# Fitting a nanobody to a charged face of an HMA domain

A surface crowded with charged side chains is awkward to bind, because each charge that loses its water needs a suitable partner in return. This site, on an HMA domain-containing protein from Porphyromonas macacae, mixes acidic and basic residues with a few hydrophobic ones across its strands and helices.

The target sequence: MEQKEFTVKGMMCEGCSGAVERVVSSLSGVQKARVILKEALLIVDYNPQTVSPESIARAVSDAGYEMIL

The binder, a 126-residue nanobody, began as: QVQLVESGGGLVQPGGSLRLSCAASGSSAEYVISGWYRQAPGKQRELVAHIAGGVSTNYADSVKGRFTISRDNAKNTVYLQMNSLKPEDTAVYYCNEERFYRDSSTGRVRRSYDSWGQGTQVTVSS

Predicted starting complex, target first:
């Protein structure tokens, strides 16, 4: 289990941060996802053997936001 | 050291309301994420709601529109207002608080604490 933080652009409101948290939390291998909106940060606890930062970034992109790798 | 004290659980009829409270000891942190989780018998603990920075909220789909999380920063207390309760909401409810700081030497955000309350039983029974 690793914990990493990522910058996510385009989250302008609580609805946006909630959508990002929900889509990332639903990925297999992600244990926990939470956003600090004021910092544009997504903090993820995940199993790197099951999911990659690239897969997380794709899920964020599909939700309409941009995760910086 | 952070201690979390939950209160407000109990027995309520379907359609009723309860307000859970979780009081945290200790000083403020740069970033605080407070949340409520629940665990029904034979099930895994699941997120109900969390709040970051006192303003950014996220809810499980099953409670959206019925539950409201809020935080009173002056009292270091997070609340869960539960309305329109259903038998499916029956569980032990746990509060959780994560505290983070930005490490000045690396620039990375690090978790300083991850604390859990003892749990409070909520029972919704007809």
């Amino acid at each position: 289990m690793e914990q990493k933080e990522f910058t996510v652009k385009g989250m302008m409101c609580e609805g946006c941060s909630g959508a990002v948290e929900r889509v990332v939390s639903s990925l297999s291998g992600v244990q926990k996802a939470r956003v600090i909106l004021k910092e544009a940060l997504l903090i993820v606890d995940y199993n790197p053997q099951t999911v990659s930062p690239e897969s997380i970034a794709r899920a964020v992109s599909d939700a309409g936001y941009e995760m910086i790798l | 050291q952070v201690q979390l004290v939950e209160s407000g659980g109990g027995l309520v009829q379907p359609g009723g309301s309860l307000r859970l409270s979780c009081a945290a000891s200790g000083s403020s942190a740069e970033y605080v994420i407070s949340g409520w989780y629940r665990q029904a018998p034979g099930k895994q603990r699941e997120l109900v709601a969390h709040i970051a920075g006192g303003v950014s909220t996220n809810y499980a789909d099953s409670v959206k529109g019925r539950f409201t999380i809020s935080r009173d920063n002056a009292k270091n207390t997070v609340y869960l207002q539960m309305n329109s309760l259903k038998p499916e909401d029956t569980a032990v409810y746990y509060c959780n608080e994560e505290r983070f700081y930005r490490d000045s030497s690396t620039g990375r955000v690090r978790r300083s604490y991850d604390s859990w309350g003892q749990g409070t039983q909520v029972t919704v029974s007809s």

Numbering runs sequentially along each chain, without an antibody scheme. Every structure and every effect on binding described here came from computation, not experiment. Each mutant of the binder was built on the best design so far and compared with it.

## 1. Glu98 and Arg108

Phenylalanine in place of Glu98, with lysine in place of Arg108, was computed to be negative for binding. In the binder's CDR3 loop, Glu98 had formed salt bridges with the target's Lys32 and Arg34, while Arg108 rested against its Glu5. The mutant could not be placed confidently, perhaps because phenylalanine cannot balance those positive charges.

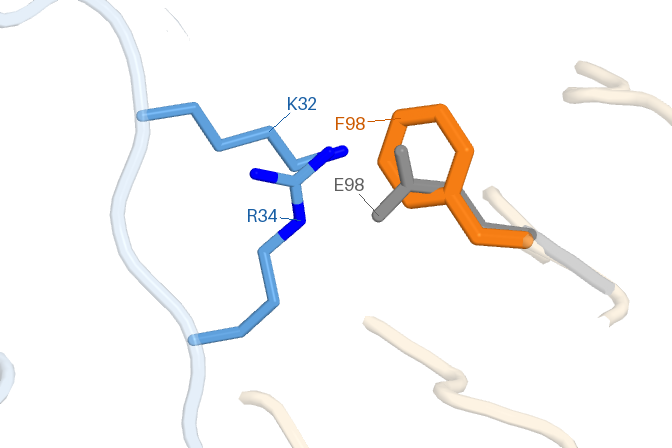
Phenylalanine in place of Glu98, laid onto the earlier pose near Lys32 and Arg34, with the old side chain gray, the new one orange and target residues blue. Each close-up shows one of several predicted models, with close polar atoms joined by dashes; the text follows the consensus of the predictions, so the two can differ.

## 2. His50 and Thr57

Glutamine in place of His50 and methionine in place of Thr57, both in CDR2, appeared to impair predicted binding. His50 had hydrogen-bonded to the target's Glu21 and lain against its Arg34, whereas Thr57 only grazed its Glu14. No reliable pose emerged. Losing the histidine ring was the more obvious suspect, though neither mutation was tested alone.

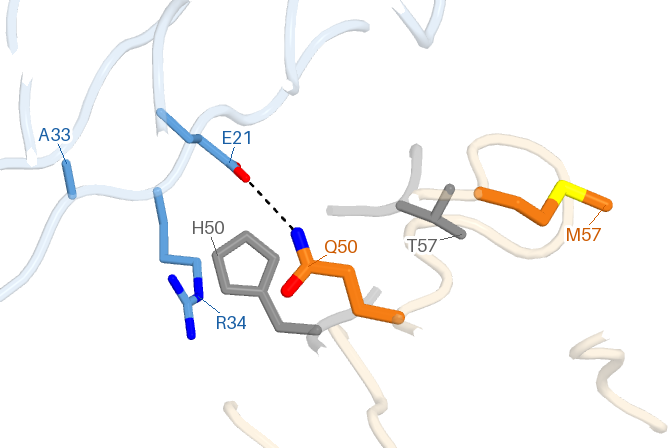
Glutamine at 50 and methionine at 57, with the target's Glu21, Ala33 and Arg34.

## 3. Val55

It seemed that threonine in place of Val55 was inconsequential for predicted binding. These similarly shaped side chains both just brushed the target's Glu14, so the added hydroxyl probably had little to do. Valine stayed.

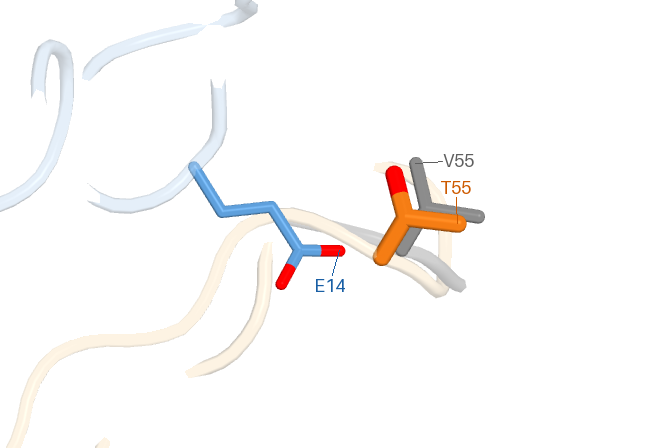
Threonine in place of Val55, near the target's Glu14.

## 4. Tyr31, Ile33, Arg102 and Arg108

Four mutations together weakened modelled binding: arginine in place of Tyr31, valine in place of Ile33, glycine in place of Arg102 and serine in place of Arg108.

In CDR1, Tyr31 had covered the target's Ile36 and hydrogen-bonded to its Glu39, and Ile33 had leaned on its Arg34. Arg102 had also paired with that Glu39. With so much disturbed and no dependable pose, the blame could not be divided.

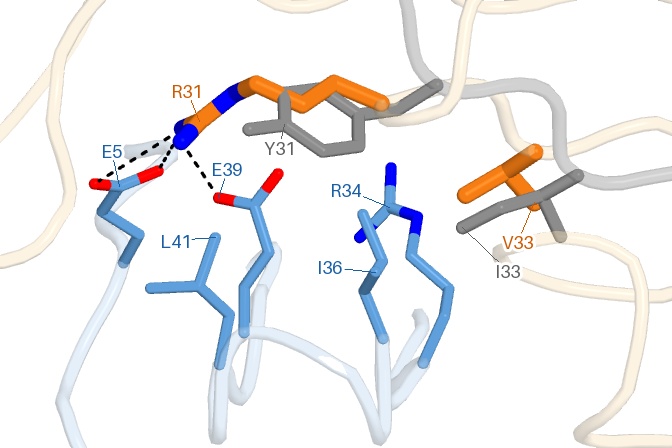
Arginine at 31 and valine at 33, with target residues including Arg34, Ile36 and Glu39.

## 5. Val109

With threonine in place of Val109, predicted affinity decreased. Valine had hydrogen-bonded to the target's Glu5 through its backbone, which threonine could also have done, yet the mutant's placement was uncertain. That contact did not explain the loss, though the position may prefer a nonpolar side chain.

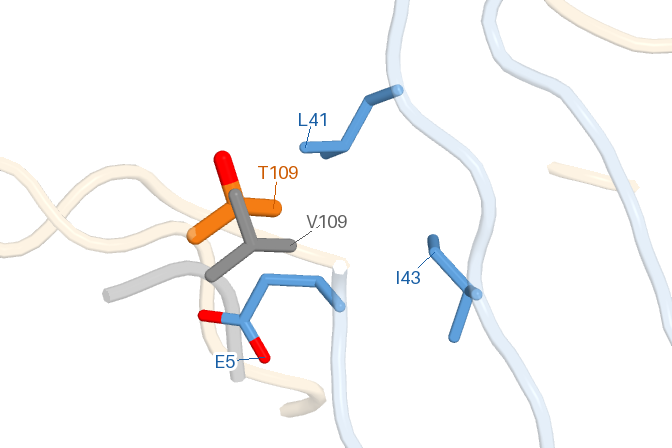
Threonine in place of Val109, with the target's Glu5, Leu41 and Ile43.

## 6. Asn58, Phe100, Arg108 and Val109

A mutant with leucine in place of Asn58, tyrosine in place of Phe100, valine in place of Arg108 and aspartate in place of Val109 was predicted to bind more loosely. Leucine could not reproduce Asn58's hydrogen bond to the target's Glu21. The mutations also added a hydroxyl to the ring that had touched the target's Ile43, and an acid near its Glu5. Without a trustworthy pose, these remained possible causes only.

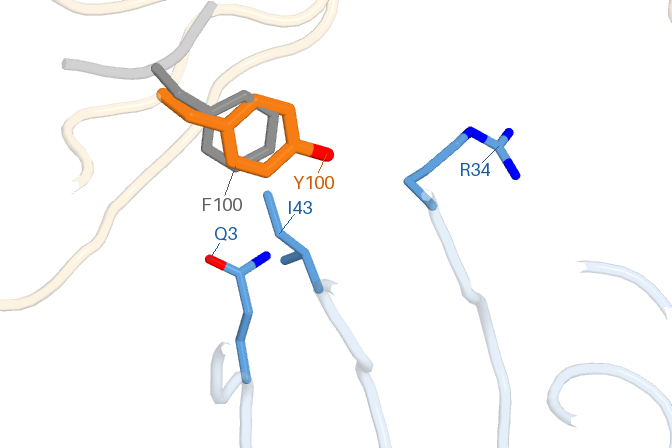
Tyrosine in place of Phe100, with the target's Gln3, Arg34 and Ile43.

## 7. His50, Asn58, Phe100 and Arg102

Leucine in place of both His50 and Asn58, histidine in place of Phe100 and lysine in place of Arg102 were computed to hurt binding, and gave no convincing pose. The leucines removed hydrogen-bond partners of the target's Glu21, while histidine offered its Ile43 a more polar ring. Either might have mattered.

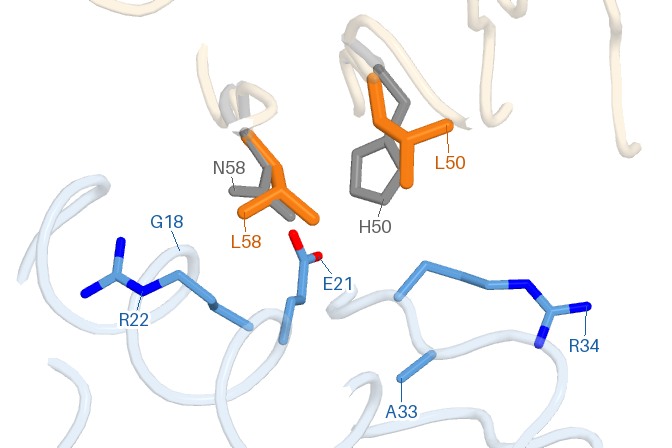
Leucines at 50 and 58, laid onto the earlier pose near target residues including Glu21, Arg22 and Arg34.

## 8. Ser56

Glycine in place of Ser56 appeared to have essentially no effect on predicted binding. Serine had only skimmed the target's Glu14, Ser17 and Leu37, and glycine still skimmed Glu14, so little was given up. The starting sequence remained the best design so far.

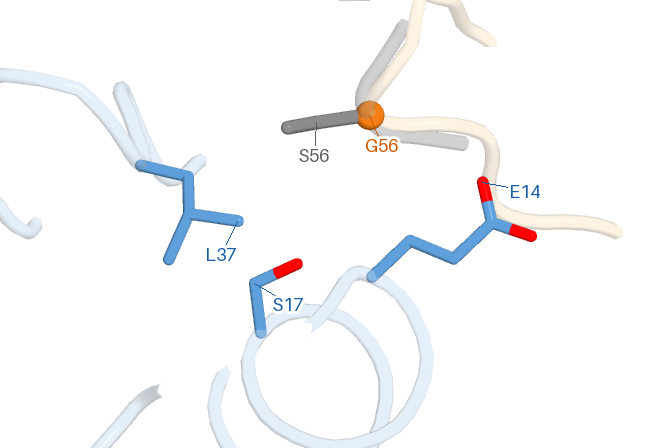
Glycine in place of Ser56, with the target's Glu14, Ser17 and Leu37.

## 9. Ala52, Arg108, Arg110 and Arg111

It seemed that glutamine in place of Ala52, histidine in place of Arg108 and tyrosine in place of both Arg110 and Arg111 were together favorable to predicted binding. This mutant became the best design so far.

Where alanine had hardly reached the target's Val35, Gln52 hydrogen-bonded to the backbone of Val35 and Leu37 and nestled against Leu37. Its amide suited the job, being both a donor and an acceptor. His108 added a hydrogen bond to the target's Glu5.

Arg111 had formed a salt bridge with the target's Asp45, but also sat near its positively charged Arg34. Tyr111 gave up both the attraction and the repulsion, lying against the target's Lys32 and making a backbone hydrogen bond to its Gln3. Tyr110 merely grazed that glutamine.

Elsewhere, the binder's Glu98 and Phe100 settled against the target's Arg34, and Thr57 gained a backbone hydrogen bond with its Gly18. His50 and Asn58 lost their hydrogen bonds to the target's Glu21, as did Asn96 to its Lys32. No single mutation could take the credit.

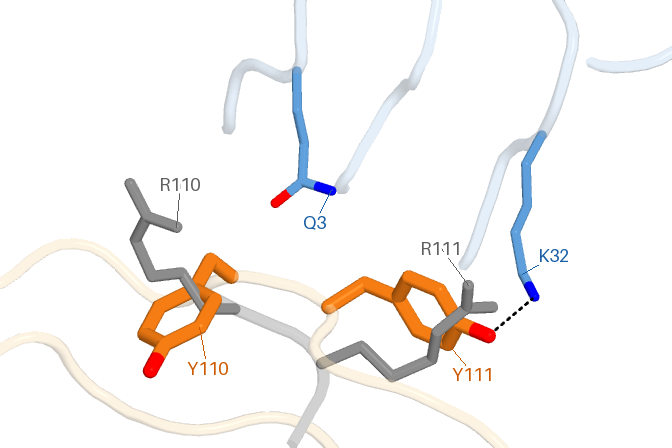
Tyrosines in place of Arg110 and Arg111 near the target's Gln3 and Lys32, with the old binder laid onto the new pose.

## 10. Tyr31 and Tyr111

Glutamate in place of Tyr31, with leucine in place of Tyr111, greatly weakened modelled binding and left the pose unresolved. The mutations removed the rings that had lain on the target's Ile36 and Lys32. An acid near its Glu39 may have added repulsion.

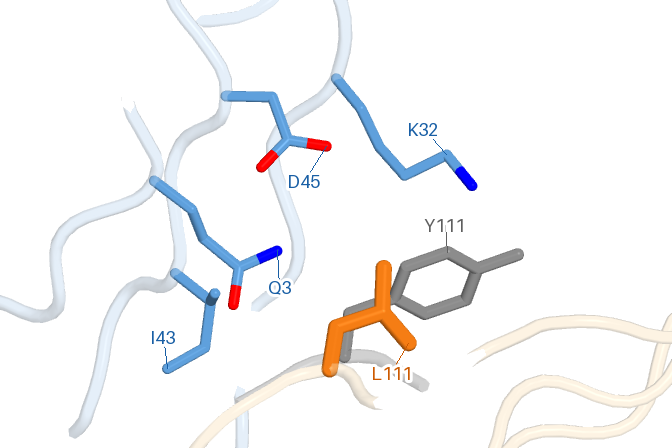
Leucine in place of Tyr111, with the target's Gln3, Lys32, Ile43 and Asp45.

## 11. Ser56

With lysine in place of Ser56, predicted affinity fell. Serine by now sat against the target's Glu14, so a positive charge might have looked attractive, but no firm pose resulted. Given that glycine had been tolerated earlier, lysine may have been too bulky.

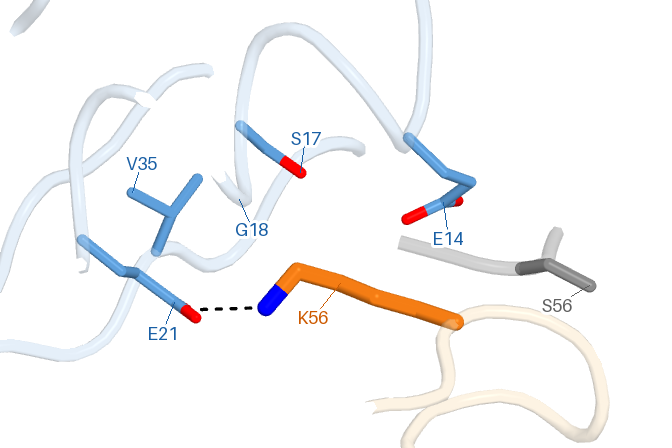
Lysine in place of Ser56, with target residues including Glu14, Ser17 and Glu21.

## 12. Arg102, His108, Tyr110 and Tyr111

Lysine in place of Arg102, serine in place of His108, tryptophan in place of Tyr110 and arginine in place of Tyr111 gave a binder predicted to be looser, with an uncertain pose. Serine might have been too short to replace histidine against the target's Glu5, and arginine put a positive charge where a ring had met its Lys32.

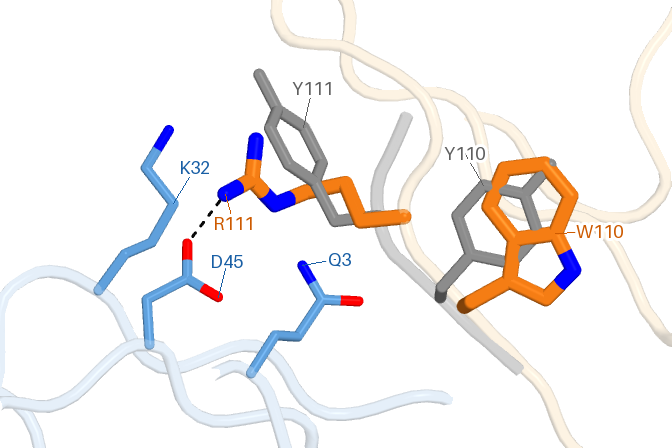
Tryptophan at 110 and arginine at 111, with the target's Gln3, Lys32 and Asp45.

## 13. Ser105 and Tyr113

Leucine in place of Ser105, with aspartate in place of Tyr113, was computed to be strongly positive for binding, and both were carried forward. Neither CDR3 position touched the target steadily before or after, so their contacts offered no explanation. A shift in the loop's preferred shape was one possibility.

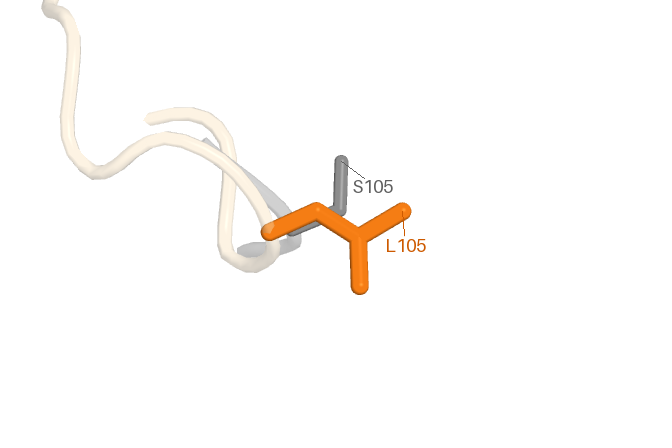
Leucine in place of Ser105, with no target residue close enough to draw.

## 14. Glu30

Aspartate in place of Glu30 appeared to improve predicted binding and joined the best design so far. It shortened a CDR1 side chain while keeping the charge. Neither acid made lasting contact with the target, so any benefit was presumably indirect.

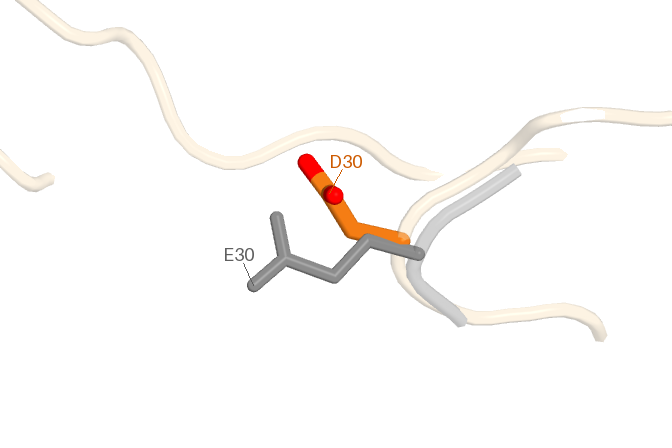
Aspartate in place of Glu30, with no target residue near enough to show.

## 15. Gly53

It seemed that serine in place of Gly53 made little difference to modelled binding. Serine reached the target's Lys38, where glycine had made no steady contact, but this brought no clear gain and glycine was retained.

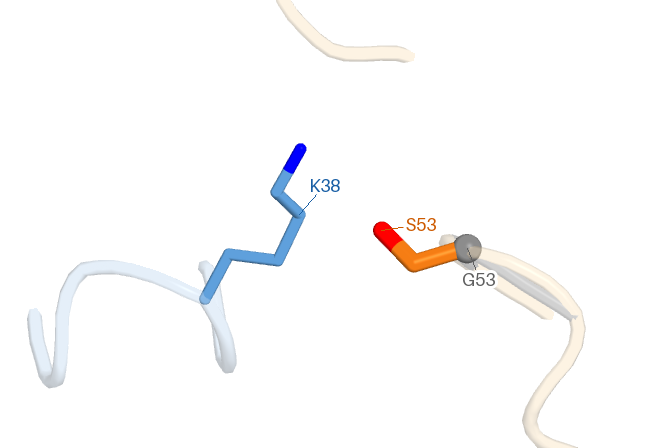
Serine in place of Gly53, beside the target's Lys38.

## 16. Tyr31 and Thr57

Arginine in place of Tyr31, with phenylalanine in place of Thr57, sharply weakened predicted binding. Arg31 formed a salt bridge with the target's Glu39 but lost tyrosine's contact with its Ile36. Phe57, like threonine, only brushed the target's helix around Ser17 and Gly18.

The binder's Asn58 regained its hydrogen bond to the target's Glu21, while His108 lost its bond to the target's Glu5. Mutants with either charge at 31 had now fared badly, suggesting that the ring mattered, although the position was never changed alone.

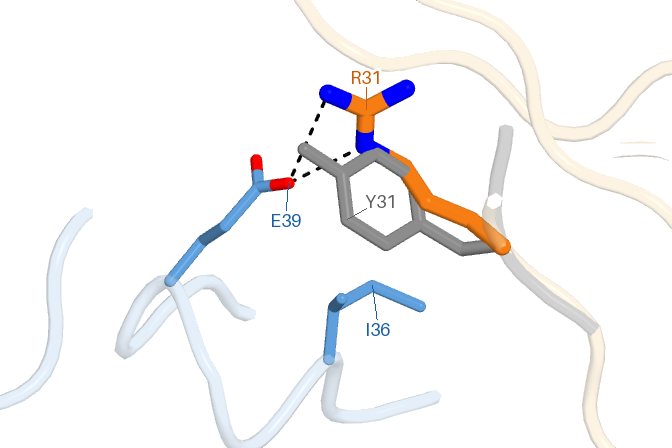
Arginine in place of Tyr31, with the target's Ile36 and Glu39.

## 17. Val109

With lysine in place of Val109, predicted affinity dropped steeply and no credible pose was found. Besides its backbone bond to the target's Glu5, valine now fitted against its Leu41 and Ile43. Together with the threonine result, this suggested a hydrophobic spot unsuited to polar side chains.

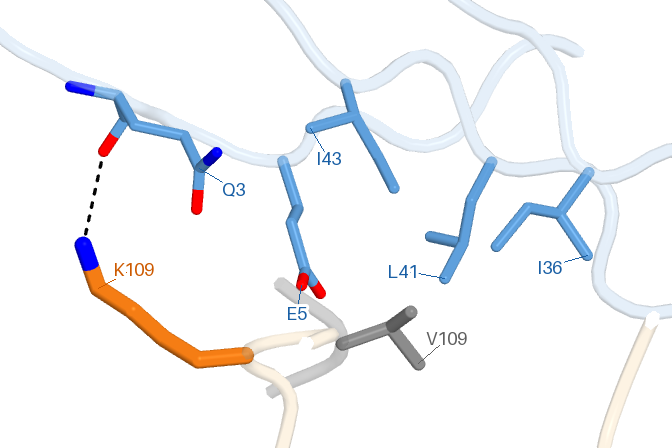
Lysine in place of Val109, with target residues including Glu5, Leu41 and Ile43.

## 18. Ser56 and Tyr111

Aspartate in place of Ser56 and phenylalanine in place of Tyr111 gave a binder predicted to be far looser. Phe111 preserved tyrosine's contacts with the target's Gln3 and Lys32. Asp56 abandoned the hydrogen bond that serine now made to the target's Glu14, meeting its Ser17 and Leu37 instead. Repulsion between the acids was plausible, but the missing tyrosine hydroxyl could also have contributed.

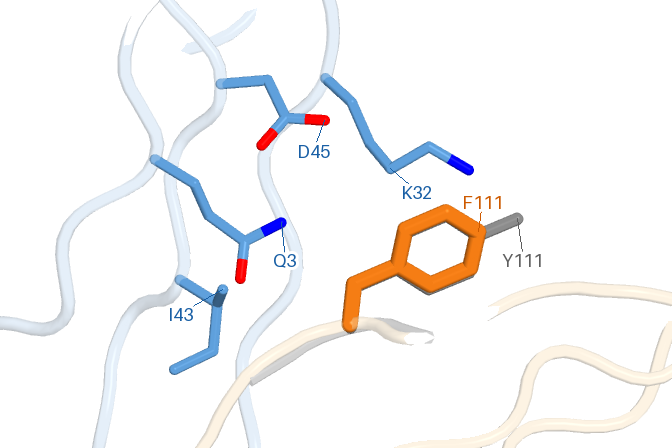
Phenylalanine in place of Tyr111, with the target's Gln3, Lys32, Ile43 and Asp45.

## 19. Gln52, Phe100, Val109 and Tyr110

Arginine in place of Gln52, leucine in place of Phe100, proline in place of Val109 and arginine in place of Tyr110 were computed to be strongly negative for binding, with no settled pose. Arginine may have fitted poorly where glutamine had bonded to the target's backbone. Leucine lacked the broad ring that had spanned the target's Arg34, Ile36 and Ile43, and proline had no backbone NH to offer its Glu5.

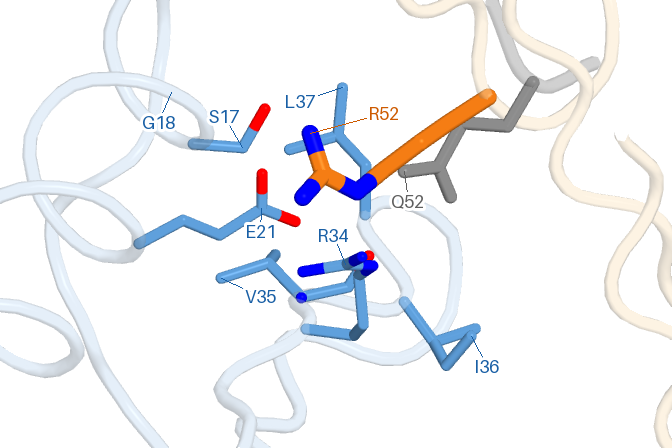
Arginine in place of Gln52, laid onto the earlier pose near target residues including Val35, Ile36 and Leu37.

## What this target wants

The best design overall was mutant 14, which carried Asp30, Gln52, Leu105, His108, Tyr110, Tyr111 and Asp113. It had a confidently modelled interface and was predicted to bind far better than the start.

Its sequence: QVQLVESGGGLVQPGGSLRLSCAASGSSADYVISGWYRQAPGKQRELVAHIQGGVSTNYADSVKGRFTISRDNAKNTVYLQMNSLKPEDTAVYYCNEERFYRDSLTGHVYYSDDSWGQGTQVTVSS

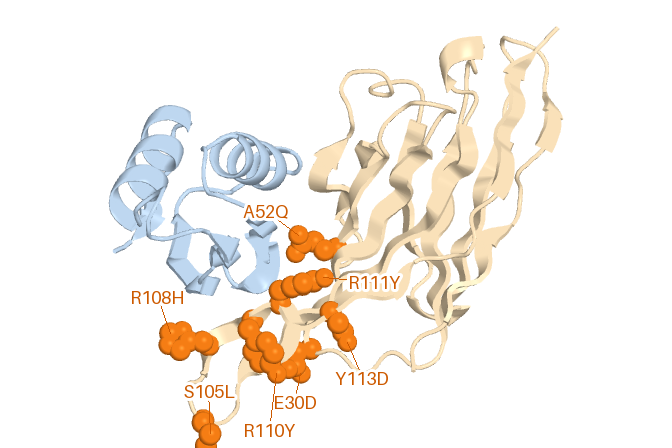
The final complex, with the target pale blue, the binder pale orange and side chains that differ from the start as orange spheres.

The predictions favored hydrophobic cover for the target's strands: binder Val109 on Leu41 and Ile43, Phe100 across Arg34, Ile36 and Ile43, and Tyr31 and Ile33 on Ile36. Around these, they favored an acid at binder position 98 for the target's Lys32 and Arg34, arginine at 102 for its Glu39, and rings at 50 and 111 against its Arg34 and Lys32.

Hydrogen bonds completed the modelled fit, from the binder's Gln52 to the target's backbone, His108 to its Glu5, the small Ser56 to its Glu14, and the backbone at 109 and 111 to its Glu5 and Gln3. Many of these preferences rested on mutations made in groups. Leu105 with Asp113, and Asp30 alone, helped predicted binding without steady target contact.

The predictions argued most directly against polar side chains at binder position 109 and lysine at 56. Less directly, they disfavored an acid at 56 and trading the rings at 31, 100 and 111 for nonaromatic side chains, even when the replacement offered a salt bridge.